Shaping a nanobody against an eL8-family ribosomal protein

How can a binder cover a greasy patch, satisfy an exposed strand backbone and accommodate a rim of mixed charges all at once? That is the problem posed by this site on a ribosomal protein eL8/eL30/eS12/Gadd45 domain-containing protein from Eubacteriales. Every structure and outcome here is computed, and none comes from a binding experiment.

Target sequence: MAGTVLNMIGLARRARQVESGDAAVRSAVGRNKVRLIILAEDAAERTRKAFELVAGDAGIPLISYGSKINLGRILNKPSRSVVAIIDDNFARAIVMAMEKGGGKA

Starting nanobody: QVQLVESGGGLVQPGGSLRLSCVDSRSRLGLFIPNWYRQAPGKERELVAALTPAGKTKYADSVKGRFTISRDNAKNTVYLQMRDLKPEDTAVYYCNLRSVGSDVEIPWGQGTQVTVSS

The predicted pose of the binder on its target:
Amino acid sequence: MAGTVLNMIGLARRARQVESGDAAVRSAVGRNKVRLIILAEDAAERTRKAFELVAGDAGIPLISYGSKINLGRILNKPSRSVVAIIDDNFARAIVMAMEKGGGKA
Amino acid sequence: QVQLVESGGGLVQPGGSLRLSCVDSRSRLGLFIPNWYRQAPGKERELVAALTPAGKTKYADSVKGRFTISRDNAKNTVYLQMRDLKPEDTAVYYCNLRSVGSDVEIPWGQGTQVTVSS
């Protein structure tokens, strides 16, 4: 199940349905494009609090999953604390995979 | 700003039925865990029912068999069907949306009053 979540994030990246990093994700939220926010489980507390507030205000589901290193690797980027999924179908698939895997990775 | 709007409350006699609705036009309802809570005067807010994206349900023991939570993702609406209502069900009912795997939730709405009395 955890591998399924990473696989779905990777597929979303290939389909260009992912934003990552603080600034890009905030910009996408402001443009009402974000369908799911993914925070690394080892994200700094300041970052976690900031995006929990952003997600709640915008009505966007947020999950905690993986590590900064794992998220960066699947996106072919340096470590990433925060990732946004832009597409409804990928977002749904990820949420379903999270529920089946018992939540956090 | 995202707001949850509850409706469908009212005054009903014991044994009666009501269906509560909760609408959020901006959310992707199917990606959240909708919950119904209630709060009677002088008491803490308590969970009544929850429904996960995969369709799993949870009910407070006091309402099992009488209340049914459901959703219509096309209408961004969650429902609470209440049957065999009792005076102890009198409360303000709130809906809330929580994320899978995190503590993030949509801010609460104003609620809808349910009153069960003769």

Residues are numbered sequentially along each chain, not by an antibody scheme. Each step edits the nanobody and is compared with the parent sequence, the best design so far. Edits carry forward only when the predicted effect is positive.

1. What does Ser27→Thr + Arg28→Phe + Gly101→Pro + Val104→Tyr do? Result: The predicted effect is strongly negative. No reliable binding mode emerges. Phe cannot keep Arg28's salt bridge to target Asp88, and Tyr may crowd Val104's place against target Glu52, Ala55 and Leu62, but no single edit can be blamed.

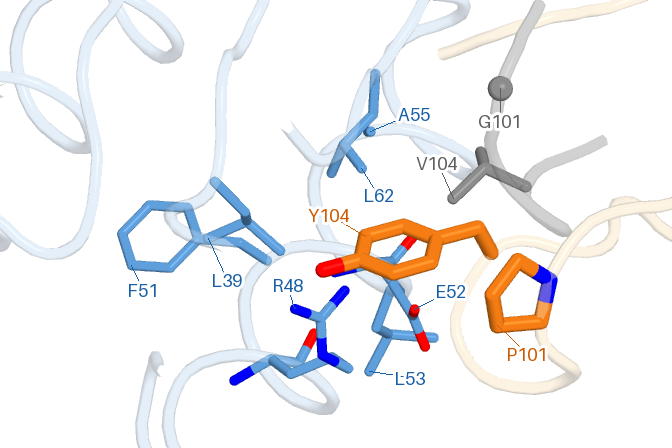
Val104→Tyr + Gly101→Pro laid onto the parent's pose near target Glu52, Ala55 and Leu62, with old side chains gray, new ones orange and target residues blue. Here and below, any dashes link polar atoms that lie close in one sampled model; a bond that most other predictions lack is treated as absent in the text.

2. How does Gly101→Gln fare? Result: It has a large negative predicted effect. Gly101, in the CDR3 loop, only grazes target Ile63, Ser64 and Lys104, yet with Gln the binder cannot be placed confidently. The loop may need glycine's small size or flexibility.

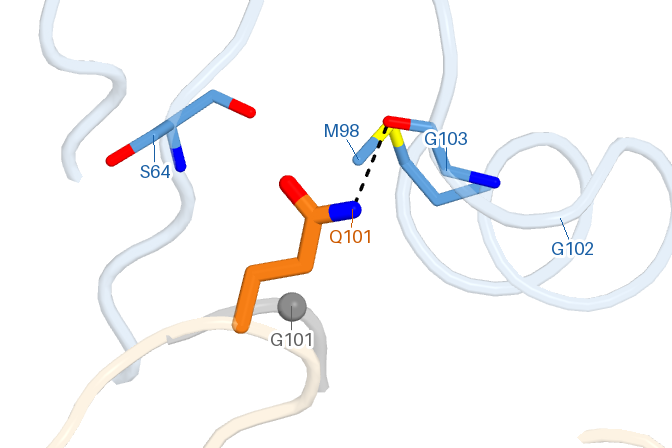
Gly101→Gln near target Ser64 and Met98.

3. What about Phe32→Leu + Ala54→Tyr + Ser99→Asn + Ser102→Glu? Result: The predicted effect is sharply negative. In the parent sequence, both serines hydrogen-bond to the backbone of target Leu62. Disturbing that pair could explain why the complex becomes uncertain, although the other edits may contribute.

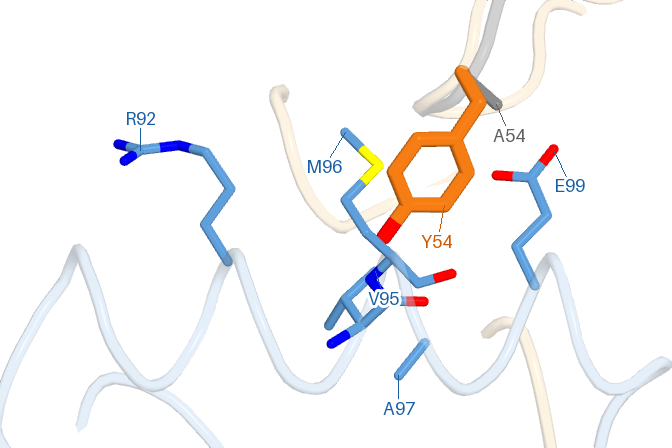
Ala54→Tyr laid onto the parent's pose near target Val95, Met96 and Glu99.

4. What happens with Ser102→Thr? Result: The predicted effect is neutral, so Ser stays. Thr still rests against target Leu62 but loses the backbone hydrogen bond, suggesting that this bond is dispensable.

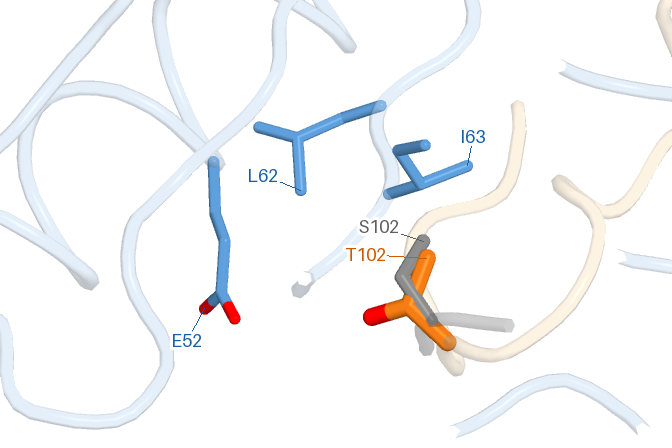
Ser102→Thr beside target Glu52, Leu62 and Ile63.

5. What does Lys56→Gly do in CDR2? Result: The predicted effect is negative. Lys56 only brushes target Glu99, yet its removal leaves the binding mode unclear. Lost charge attraction or a looser loop might be responsible.

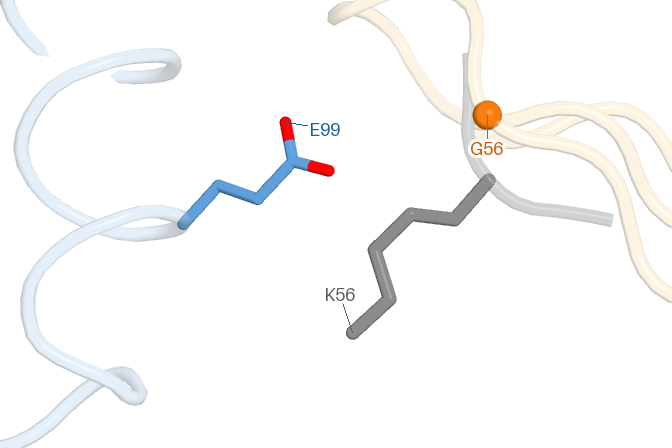
Lys56→Gly near target Glu99.

6. How does Leu31→Ser fare in CDR1? Result: A strongly negative effect is predicted. Leu31 lies against target Pro61, Ala91, Arg92 and Val95. Small, polar Ser probably cannot cover this largely hydrophobic surface, and no convincing complex forms.

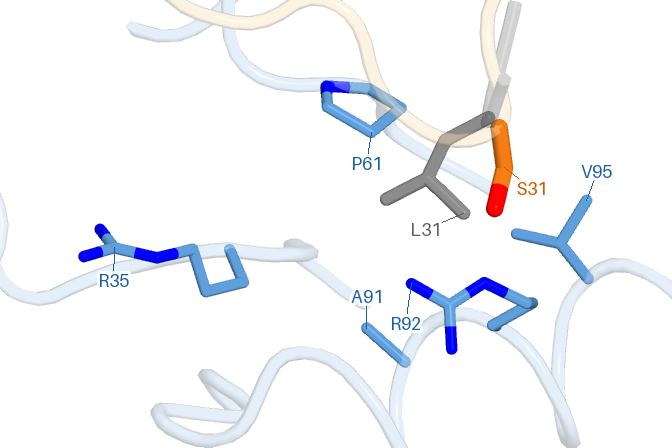
Leu31→Ser laid onto the parent's pose among target Pro61, Ala91, Arg92 and Val95.

7. What follows from Ile106→Thr? Result: The predicted effect is positive, and Thr joins the parent sequence. Ile sits against target Gly59, whereas Thr only skims Gly56 and Gly59, and binder Ser99 gains contact with target Pro61. A smaller, polar group may suit this edge.

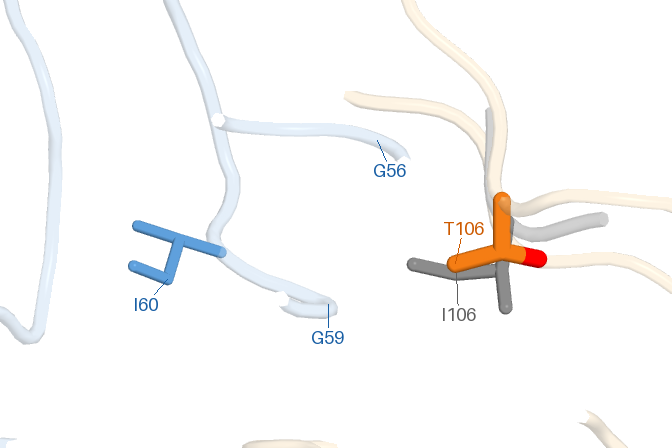
Ile106→Thr beside target Gly56, Gly59 and Ile60.

8. And Thr106→Ala? Result: Here the predicted effect is negative. Ala makes no lasting contact, and binder Val2 loses its backbone hydrogen bond to target Asp57 and its packing against Ala58 and Gly59. Thr may help seat this corner.

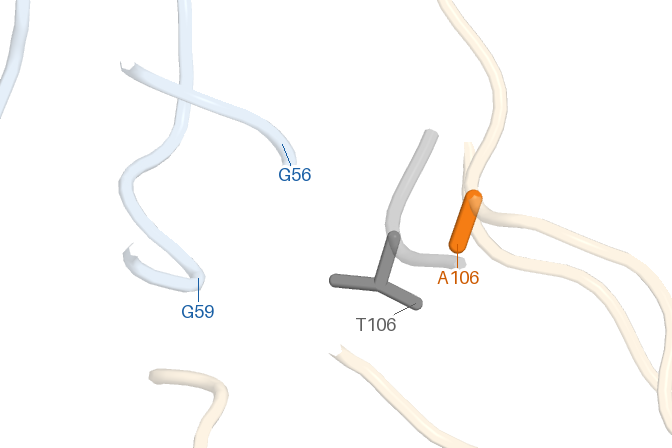
Thr106→Ala near target Gly56 and Gly59.

9. What does Leu31→Ile do? Result: Its predicted effect is negative. Ile keeps the contacts with target Pro61, Ala91 and Arg92 and adds Val95, which Leu no longer reaches. The contacts therefore do not explain the loss, though side-chain shape may matter.

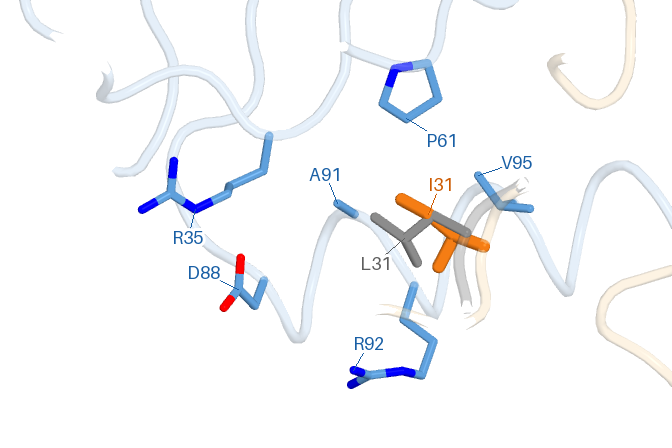
Leu31→Ile among target Pro61, Ala91, Arg92 and Val95.

10. How does Arg28→Met + Gly30→Asp fare? Result: The pair has a positive predicted effect and is kept. Met gives up the salt bridge to target Asp88 but still lies against target Arg35, now without charge repulsion. Asp30 forms a salt bridge to target Arg92 where Gly had no stable contact. Either edit could supply the gain.

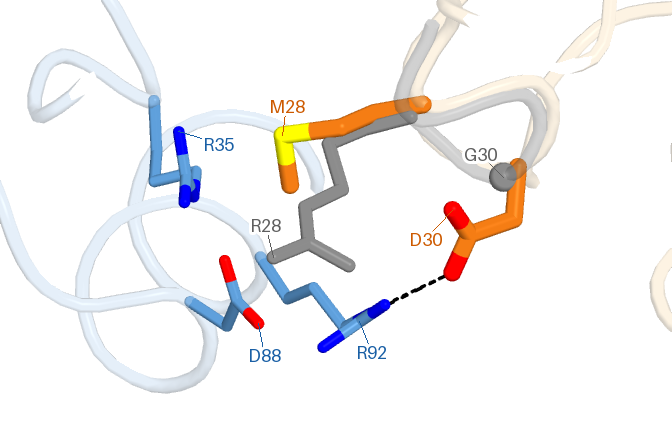
Arg28→Met + Gly30→Asp near target Arg35, Asp88 and Arg92.

11. What about Arg98→Asp + Ser99→Leu + Val100→Ser + Asp103→Glu? Result: The predicted effect is heavily negative. The binder's placement becomes unreliable. Leu lacks the hydroxyl that bonds to target Leu62, and Ser offers less hydrophobic surface to target Val95 and Met98. These are likelier causes than the edits at 98 and 103, which start without stable contacts.

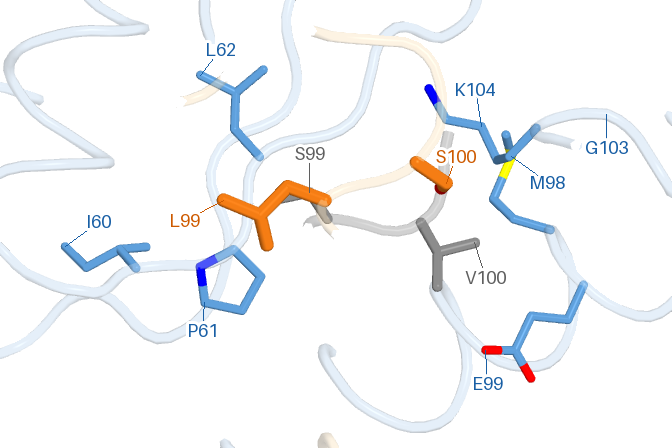
Val100→Ser + Ser99→Leu near target Pro61, Leu62, Met98 and Glu99.

12. What happens with Asp30→Asn? Result: A negative effect is predicted. The salt bridge to target Arg92 gives way to a hydrogen bond from the binder's backbone. Since Asn is about the size of Asp, the charge appears to be what counts.

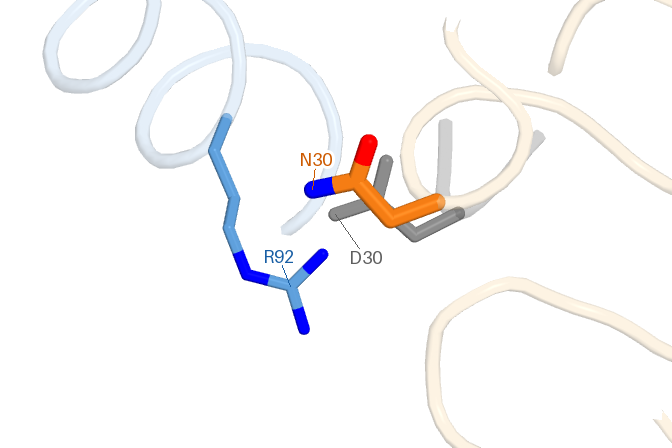
Asp30→Asn beside target Arg92.

13. What does Leu29→Ile + Pro34→Thr + Ser102→Thr + Glu105→Thr do? Result: The predicted effect is positive, and all four carry forward. Positions 29 and 34 make no lasting contact before or after, Thr105 drops a glancing touch on target Gly56, and Thr102 again loses the hydrogen bond to target Leu62. Binder Val100 and Val104 also shed some packing, so the contacts leave the gain unexplained.

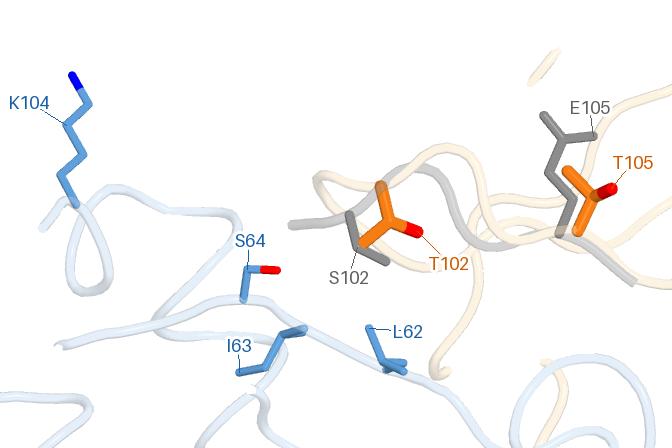
Ser102→Thr + Glu105→Thr with target Leu62, Ile63 and Ser64.

14. How does Arg26→Asn + Asp30→Gly + Leu31→Lys + Thr102→Asp fare? Result: Together they have a large negative predicted effect. No trustworthy complex remains. The edits replace a contact with target Ala58, remove the salt bridge to Arg92, and bring charges to hydrophobic Pro61 and Leu62. Any of these could hurt.

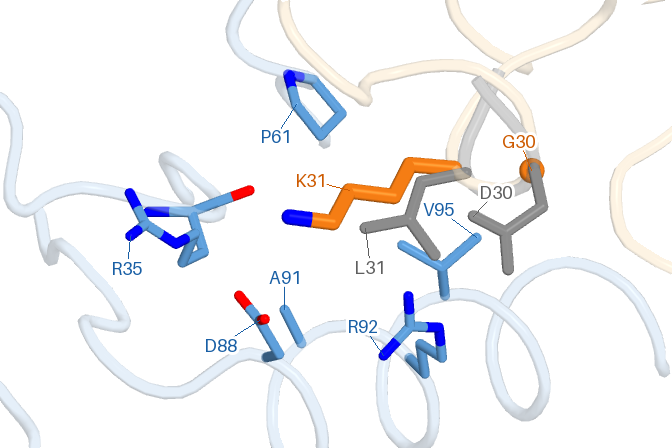
Leu31→Lys + Asp30→Gly laid onto the parent's pose near target Pro61, Ala91 and Arg92.

15. What follows from Phe32→Gly? Result: The predicted effect is positive, and Gly is kept. The ring's contacts with target Gly59, Ile60 and Pro61 vanish, but the backbones of binder Arg26 and Ser27 gain hydrogen bonds to target Arg35, and Asp30 settles against target Arg92. Removing the ring may let CDR1 fit more closely.

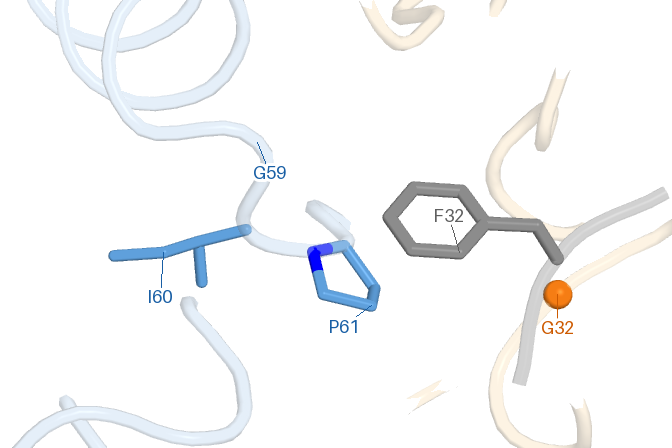
Phe32→Gly beside target Gly59, Ile60 and Pro61.

16. What about Leu31→Phe + Ser99→Phe? Result: The predicted effect is strongly negative. Both original residues touch target Pro61, where two rings may not fit, and Phe cannot make Ser99's hydrogen bond to target Leu62. The variant finds no dependable binding mode.

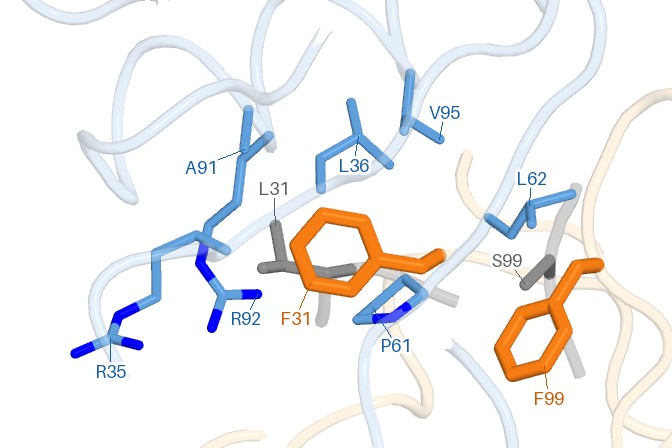
Leu31→Phe + Ser99→Phe around target Pro61, Leu62 and Val95.

17. What happens with Asp30→Gln + Ser99→Ala? Result: A sharply negative effect is predicted. The charge that pairs with target Arg92 and the hydroxyl that bonds to target Leu62 disappear together, and the complex becomes uncertain. Their shares cannot be separated.

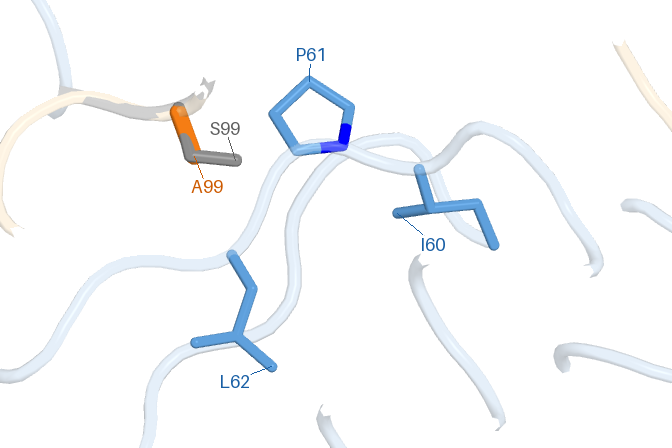
Ser99→Ala beside target Ile60, Pro61 and Leu62.

18. How does Thr52→Ser + Ala54→Phe fare? Result: The predicted effect is negative. Ser keeps the hydrogen bond to target Glu99 but loses Thr's packing there, while Phe contacts target Met96 and Glu99 just as Ala does. Elsewhere, binder Arg26 gains target Gly59, but contacts with target Arg35 and Met98 are lost. Either edit may be responsible.

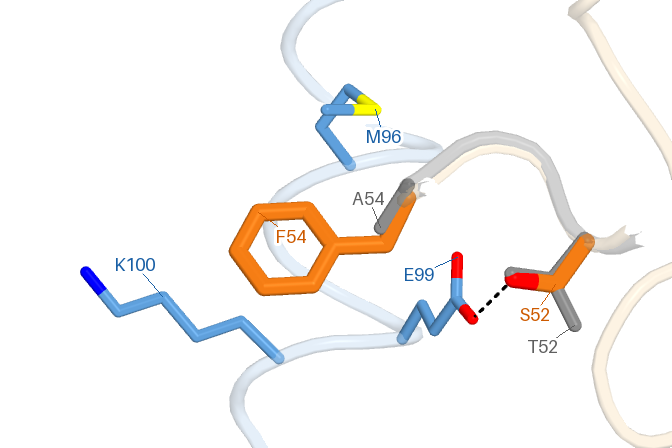
Ala54→Phe + Thr52→Ser near target Met96, Glu99 and Lys100.

19. What does Ala54→Ile do? Result: The predicted effect is about neutral, so Ala stays. Ile preserves the contacts with target Met96 and Glu99 and also reaches Lys100, to no evident benefit. The hydrogen bond to Glu99 comes from the binder's backbone, which either residue supplies.

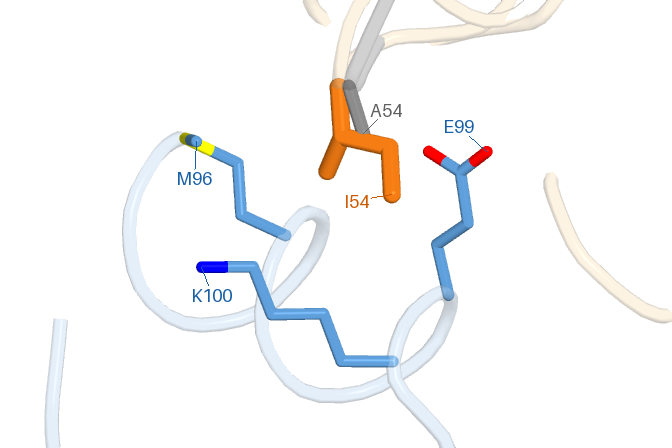
Ala54→Ile near target Met96, Glu99 and Lys100.

The best design comes from step 15 and carries Arg28→Met + Leu29→Ile + Gly30→Asp + Phe32→Gly + Pro34→Thr + Ser102→Thr + Glu105→Thr + Ile106→Thr. Relative to the start, the predicted effect is strongly positive, and the interface is modelled with confidence.

Final nanobody: QVQLVESGGGLVQPGGSLRLSCVDSRSMIDLGITNWYRQAPGKERELVAALTPAGKTKYADSVKGRFTISRDNAKNTVYLQMRDLKPEDTAVYYCNLRSVGTDVTTPWGQGTQVTVSS

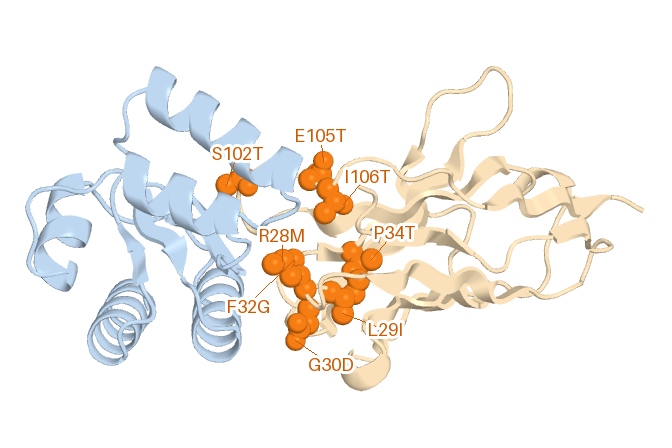
The final complex, with the target pale blue, the binder pale orange and side chains that differ from the start as orange spheres.

So what does this target want? In CDR1, the predictions favor Leu31 on the patch formed by target Pro61, Ala91 and Arg92, with negatively charged Asp30 facing Arg92. Uncharged Met28 appears to suit target Arg35, though that edit is never tested alone. Gly is preferred to Phe at 32, despite touching less.

In CDR3, the favored design uses the small hydroxyl side chain of Ser99 to bond to the backbone of target Leu62. Position 102 accepts Ser or Thr, and in the final model Thr bonds to that backbone too. Compact, hydrophobic Val100 and Val104 cover target Met98 and Leu62 respectively, while Thr outperforms Ile and Ala at 106. In CDR2, Thr52 and the backbone of Ala54 hold target Glu99, and Pro53 rests on target Val95.

The predictions argue against replacing Leu31 even with Ile, neutralizing Asp30, stripping Lys56 to Gly or putting Gln at 101. Every combination that replaces Ser99 also fares badly. Extra bulk brings no predicted gain at 54, and added contacts alone are a poor guide to a better design here.